# Minibinder design against a cyanobacterial protein

The target is a protein from Oscillatoriophycideae cyanobacteria, possibly a single domain of it.

Target sequence: MDDSFLQLKHFQQTLEQFHDRVQSAWREVETTYEDLSPHWQDQKRQKHDEMWLDLQEKTNNYYSRQIPTYNDFLNHKLQVLERYLNGG

Starting binder sequence: MEKEYKKLKKIAKKLRKDEKRMRKKLAKLIKSSFSEEEREIPSDPIEIIDGSLDYLRLLLKAIAFLMAPIKAIEEDEEDEDEEEAAAAAAQ

Co-folded model of the target and the binder:
């Protein structure tokens, strides 16, 4: 029981740290895209901007919808285990 | 352009290593953190791992998307440098 709670907590922490690293890397990539814009001003740039906005939208949807859903599920499981361990 | 390309290449390299490590670590933790019945429910622990790796893969896709035009620009610049060097060698 205690081992199961600690392992589930470790899973949650590992996942959270992973998401933080990916999100930080995403911000670096977005900054790099902004740095490229002044050096790249042709018709190919307009096409890339359209595709880039699509990728940004997909990323924002994942962050705003999927990550909170995963956290809610894991928090619920942790609460159940914590109540069991506390006898309640 | 070369600065941005190297930055993106470095980020992608770190992310690919992190993906391999995290896939292994998260899969191991699922076995110890969830019952066998919970692991077989596709909307719960397996979905969490698959979804989290898809989030990383989306970032890798964005990086590749940016590296392609940078690489094409560098190839054009290198061709110009090679042509200029060839002209200089021909004298």
């Amino acid at each position: 029981m205690d081992d199961s709670f600690l392992q589930l907590k470790h899973f949650q922490q590992t996942l959270e740290q992973f998401h933080d690293r990916v999100q930080s890397a995403w911000r670096e990539v977005e900054t790099t895209y902004e740095d490229l814009s002044p050096h790249w001003q042709d018709q190919k740039r307009q096409k890339h901007d359209e595709m880039w906005l699509d990728l940004q939208e997909k990323t924002n949807n994942y962050y705003s919808r999927q990550i909170p859903t995963y956290n809610d599920f894991l928090n619920h499981k942790l609460q159940v285990l914590e109540r069991y361990l506390n006898g309640g | 352009m070369e600065k941005e390309y190297k930055k993106l290449k470095k980020i992608a390299k770190k992310l690919r290593k992190d993906e391999k490590r995290m896939r292994k670590k998260l899969a191991k933790l699922i076995k110890s953190s969830f019952s066998e019945e919970e692991r077989e429910i596709p909307s719960d622990p397996i979905e969490i791992i698959d979804g989290s790796l898809d989030y990383l893969r989306l970032l890798l896709k964005a990086i590749a998307f940016l590296m392609a035009p940078i690489k094409a620009i560098e190839e054009d610049e290198e061709d110009e440098d090679e042509e200029e060097a060839a002209a200089a060698a021909a004298q």

All structures and binding changes described here are computed predictions, not experimental observations.

## 1. Leu8Phe

Carrying Leu8Phe, the binder is predicted to interact with the target more weakly than the starting design, which remains the template. Binder Leu8 rests against Val29 and Thr32 on a target helix. The candidate has no reliable modelled pose, but a rigid aromatic ring may be too bulky here.

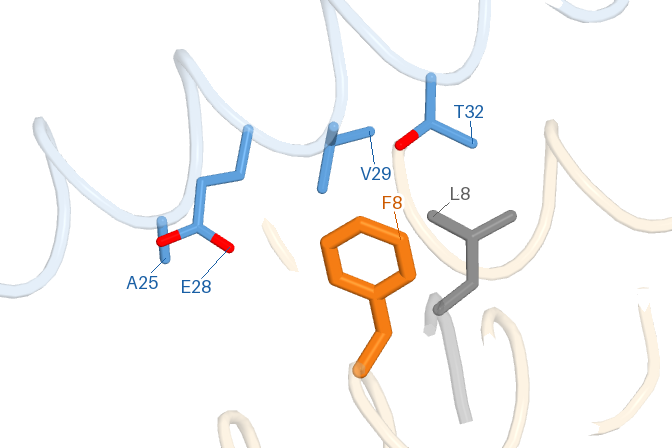
Leu8Phe near target Ala25, Glu28, Val29 and Thr32, with the old side chain in gray, the new one in orange and target residues in blue. Only one of the repeated predictions is pictured each time, with dashes for its possible hydrogen bonds; some don't hold up in repeat predictions, and the text doesn't count them.

## 2. Ile48Leu

The Ile48Leu candidate's predicted binding parallels the template's, and the mutation is not kept. Ile48, in the binder's second helix, sits among target Phe11, Leu15, Tyr70, Phe73 and Leu74. Leucine loses Phe11 and Phe73 but holds the rest, suggesting that this hydrophobic patch accepts either aliphatic shape.

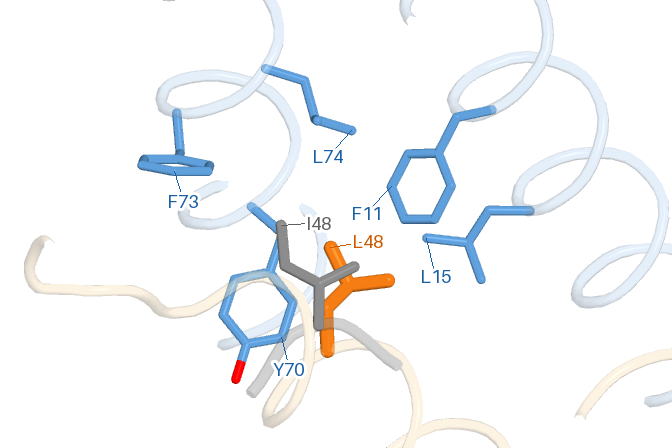
Ile48Leu with target Phe11, Leu15, Tyr70, Phe73 and Leu74.

## 3. Tyr55Asp

After Tyr55Asp, the binder is expected to bind more loosely, so the template stands. Tyr55, on the second helix, lies against target Val22, Thr59 and Tyr62. The candidate cannot be placed with confidence. Aspartate probably fails to fill the ring's space and brings a charge into largely nonpolar surroundings.

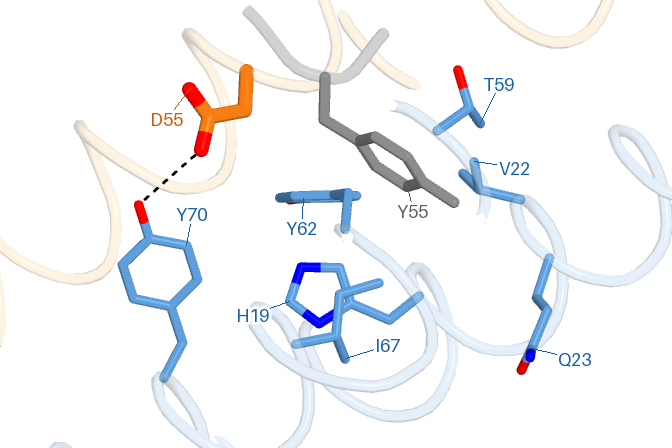
Tyr55Asp with nearby target residues, including Val22, Thr59 and Tyr62.

## 4. Ile63Glu

Ile63Glu renders the binder less sticky toward the target in the prediction and is dropped. Ile63, further along the second helix, makes a hydrophobic contact with target Val29. No dependable pose emerges for glutamate, whose carboxylate would plausibly lose water beside a valine that offers no polar partner.

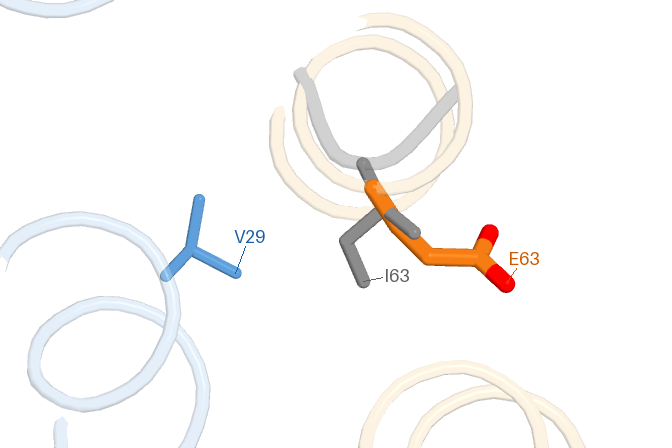
Ile63Glu beside target Val29.

## 5. Glu38Asn/Leu53Arg

Given Glu38Asn/Leu53Arg, the binder is predicted to bind no differently, and the template is unchanged. Glu38, in the binder's loop, forms a salt bridge with target Lys77, while Leu53 only grazes target Phe18. Neither replacement keeps a stable contact, and packing shifts along the binder's first helix. The salt bridge appears dispensable in this combination.

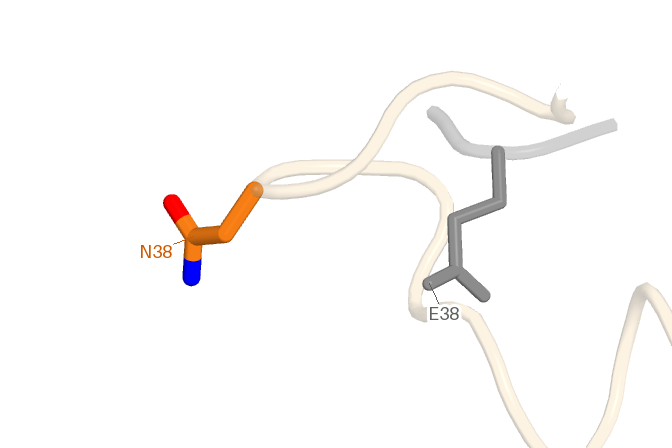
Glu38Asn, with the old binder laid onto the new pose and no target residue close enough to draw.

## 6. Met1Arg/Leu66Ile

The predicted effect of Met1Arg/Leu66Ile on binding is negative, and neither mutation is retained. In the template, Met1 touches target Leu36 and His39, and Leu66 nestles against target Tyr33 and Trp52. The candidate's pose is uncertain. Arginine adds charge at a packing contact, and isoleucine branches closer to the helix backbone, so either could be responsible.

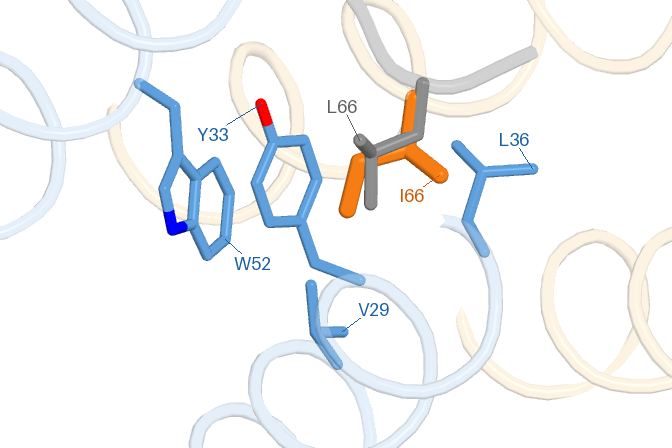
Leu66Ile with target Val29, Tyr33, Leu36 and Trp52.

## 7. Leu59Tyr/Ile70Ser

With Leu59Tyr/Ile70Ser, the modelled interaction is weaker than that of the template, which stays in place. On the second helix, Leu59 fits among target Val22, Ala25, Trp26 and Val29, and Ile70 covers target Leu36. There is no trustworthy pose for the candidate. Tyrosine may crowd the first site, serine may leave the second uncovered, or both.

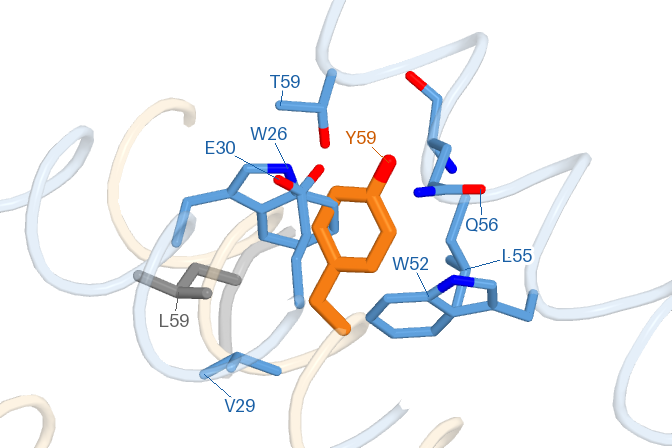
Leu59Tyr laid onto the earlier design's pose, with target residues including Trp26, Val29, Trp52 and Leu55.

## 8. Pro69Ser

The Pro69Ser candidate outperforms the template in predicted binding and becomes the new template. Pro69 sits late in the second helix, against target Trp40 and His48. Serine keeps both contacts and adds a hydrogen bond to His48. Binder Asp76 also gains a salt bridge with target Lys44, although some first-helix and loop contacts lapse. The benefit may come from the new polar interactions or from relieving a helix of proline, which lacks a backbone NH.

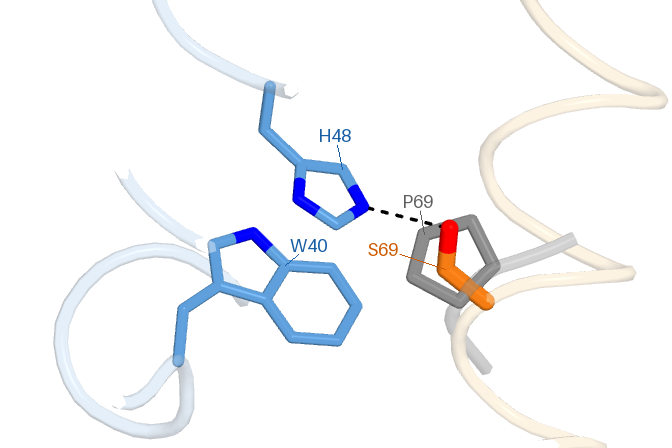
Pro69Ser with target Trp40 and His48.

## 9. Pro45Leu/Ser52Tyr

After Pro45Leu/Ser52Tyr, the binder is expected to bind tighter, and both mutations enter the template. Near the start of the second helix, Pro45 hardly reaches target Phe11, whereas leucine contacts both Phe11 and target Leu8. Ser52 touches target Phe18 and hydrogen-bonds to His19 and Tyr62. Tyrosine gives up those bonds and lies against target Phe18, His19 and Val22.

In the binder's loop, Phe34 and Glu38 pick up contacts with target Ser4. Fuller coverage of hydrophobic surface is a reasonable explanation, but neither mutation can be credited alone.

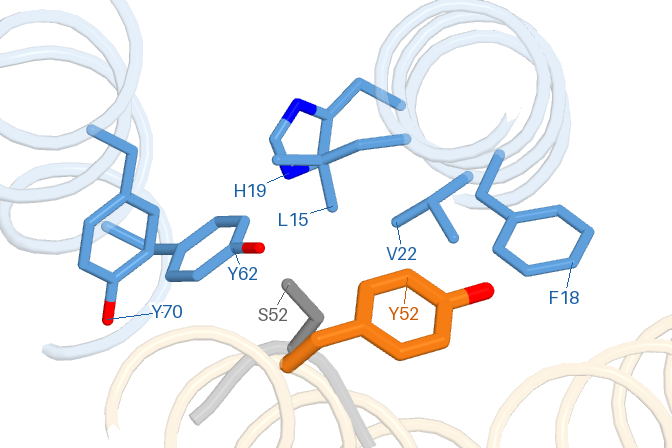
Ser52Tyr with target residues including Phe18, His19, Val22 and Tyr62.

## 10. Glu4Asp/Ile41Gln

Glu4Asp/Ile41Gln makes the modelled binder far less sticky toward the target, and the pair is discarded. Like Glu4, Asp4 touches target Thr32 and sits near the like charge of target Asp35. Ile41 leans on target Lys77, while glutamine only brushes it and Phe73. The loop's contacts with target Ser4 also vanish. These modest changes do not readily explain so large a drop.

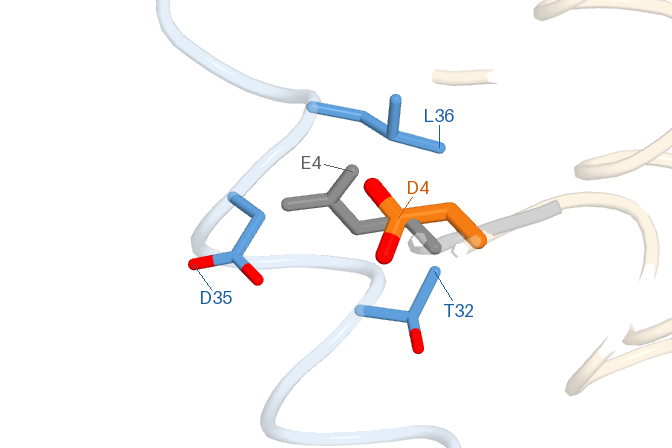
Glu4Asp with target Thr32, Asp35 and Leu36.

## 11. Lys7Phe/Asp18Tyr

If the binder is given Lys7Phe/Asp18Tyr, it is expected to bind about as well as before, so the template is retained. Both positions are on the first helix. Lys7 skims target Glu28 and Thr32, and phenylalanine settles against Glu28. Tyr18 keeps Asp18's contacts with target Phe18 and Arg21 but forfeits the salt bridge to Arg21. Added packing and a new salt bridge from binder Lys14 to target Glu28 may offset that loss.

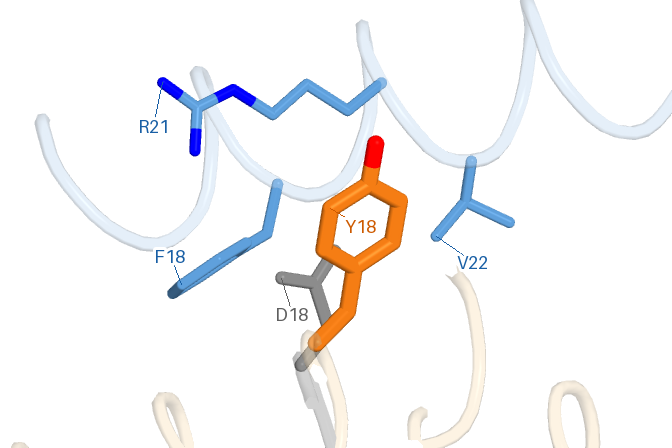
Asp18Tyr with target Phe18, Arg21 and Val22.

## 12. Leu15Tyr/Ile48Phe

Leu15Tyr/Ile48Phe has a negative effect on computed binding and is not carried forward. Binder Leu15 touches target Ala25, and tyrosine extends to Val22 as well. At binder position 48, phenylalanine keeps target Leu15 and Tyr70 but loses Phe11, Phe73 and Leu74. Leucine there also lost Phe11 and Phe73, at no predicted cost. The ring's bulk or the loss of Leu74 is therefore a likelier cause, though Tyr15 could also be responsible.

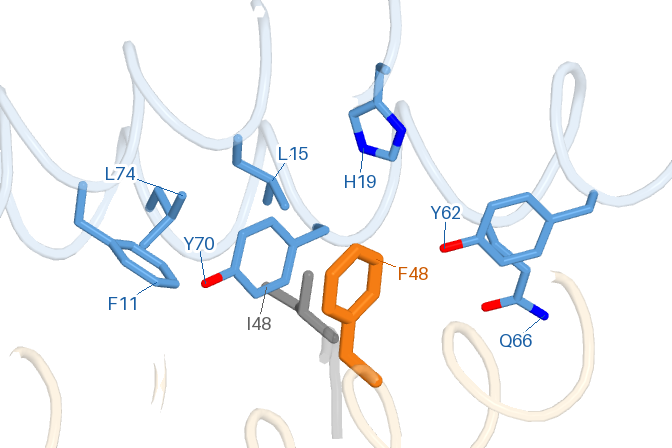
Ile48Phe with target residues including Phe11, Leu15, Tyr70 and Leu74.

## 13. Lys25Glu/Ser32Gln

Carrying Lys25Glu/Ser32Gln, the binder forms a stronger predicted interaction, and this candidate takes over as the template. Lys25, on the first helix, makes only glancing contact with target His10 and Thr14, whereas glutamate lies against Thr14 and Phe18. In the loop, Ser32's hydrogen bond to target Gln7 gives way to packing by glutamine. Binder Leu59 also regains contact with target Trp26. No salt bridge appears, so closer packing may be the reason, with each mutation's share unresolved.

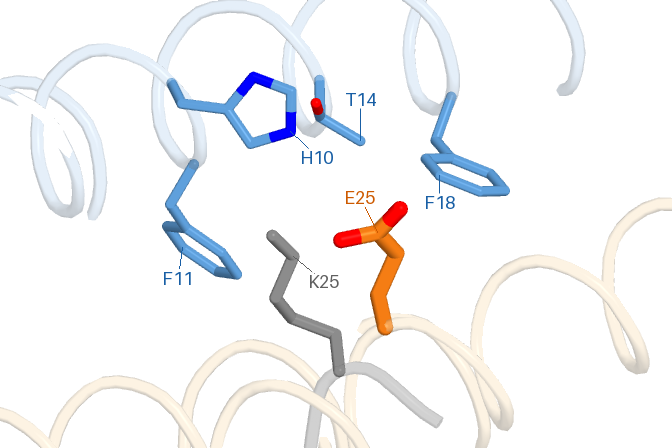
Lys25Glu with target His10, Phe11, Thr14 and Phe18.

## 14. Phe65Arg/Leu66Lys

The Phe65Arg/Leu66Lys candidate's predicted binding falls far short of the template's, and the pair is rejected. On the second helix, Phe65 contacts target His48 and Met51, while arginine keeps only Met51. Leu66 contacts target Tyr33 and Met51, but lysine moves to Thr32 and Leu36, hydrogen-bonding to the Thr32 backbone. The binder's N-terminal end loses contacts too. The new bond probably cannot repay the cost of putting positive charges on this hydrophobic surface.

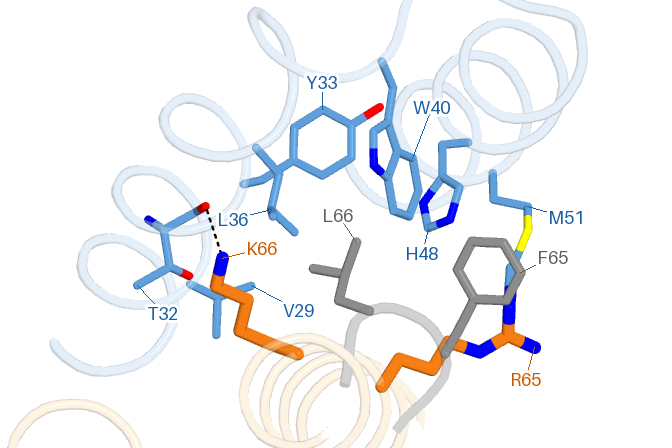
Phe65Arg/Leu66Lys with target residues including Thr32, Tyr33, Leu36, His48 and Met51.

## 15. Lys7Glu/Ser69His

After Lys7Glu/Ser69His, the binder is predicted to bind much more loosely, leaving the template as it is. Lys7 rests on target Glu28, whereas glutamate leaves it and scarcely touches Thr32. His69 preserves serine's contacts with target Trp40 and His48, including the hydrogen bond, and also reaches Lys44. Repulsion from target Glu28 or crowding by histidine could contribute, but the contacts do not establish which.

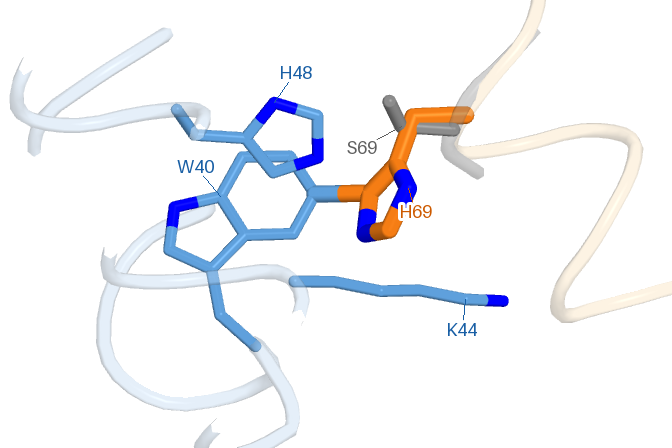
Ser69His with target Trp40, Lys44 and His48.

## 16. Gln32Glu/Phe34Ala

Gln32Glu/Phe34Ala leaves the binder less sticky in the prediction, and neither loop mutation is adopted. Glu32 touches target Gln7 just as glutamine does. Alanine loses Phe34's contact with target Ser4, and binder Glu38 parts from target Leu81. Removing the ring may loosen the loop, although the added charge cannot be ruled out.

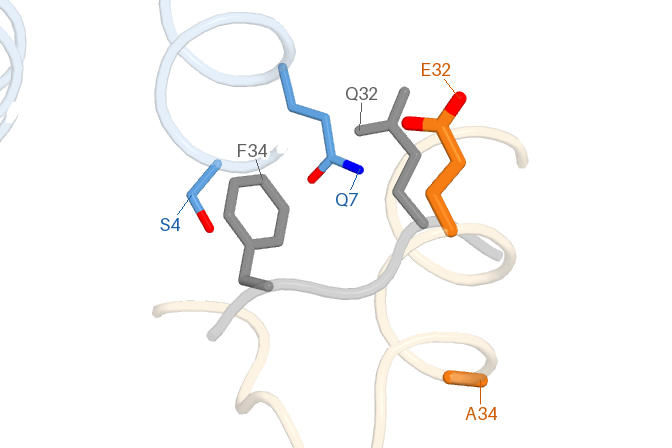
Gln32Glu/Phe34Ala with target Ser4 and Gln7.

## Final design

The best design is candidate 13, which combines Lys25Glu/Ser32Gln/Pro45Leu/Ser52Tyr/Pro69Ser. It is predicted to bind far better than the starting design, and its interface is modelled with confidence.

Final binder sequence: MEKEYKKLKKIAKKLRKDEKRMRKELAKLIKQSFSEEEREIPSDLIEIIDGYLDYLRLLLKAIAFLMASIKAIEEDEEDEDEEEAAAAAAQ

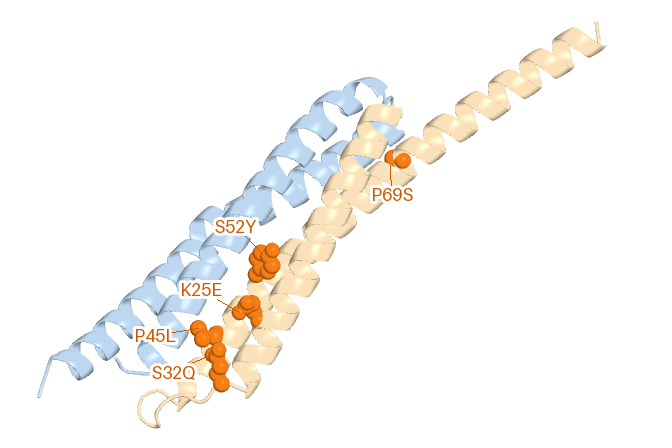
The whole final complex, with the target in pale blue, the binder in pale orange and side chains that differ from the start as orange spheres.

## What the target wants

The predictions favor a continuous, mostly hydrophobic face along the binder's second helix. At one end, binder Leu45 and an aliphatic residue at position 48, isoleucine or leucine, cover the patch around target Phe11, Leu15 and Tyr70. Binder Tyr52 and Tyr55 lay aromatic rings against the region around target Phe18, Val22 and Tyr62. Binder Leu59, Ile63, Phe65, Leu66 and Ile70 continue across target Trp26, Val29, Tyr33, Leu36 and Met51.

At the edges, the predictions favor a small polar serine at binder position 69, hydrogen-bonding to target His48, and leucine over phenylalanine at position 8. Glu25 with Gln32 is favored as a pair, and Phe34 appears worth keeping. The binder's salt bridges from Asp18 and Glu38 look replaceable in the combinations tried.

The clearest thing to avoid is charge on the hydrophobic face, as with Asp55, Glu63 or Arg65/Lys66. Larger rings at binder positions 48 and 59 are suspect, as are the pairs Asp4/Gln41 and Glu7/His69, though all these were tried only in combination. A hydrogen bond alone is a poor guide, since the predictions tend to favor side chains whose size and polarity suit the surface beneath them.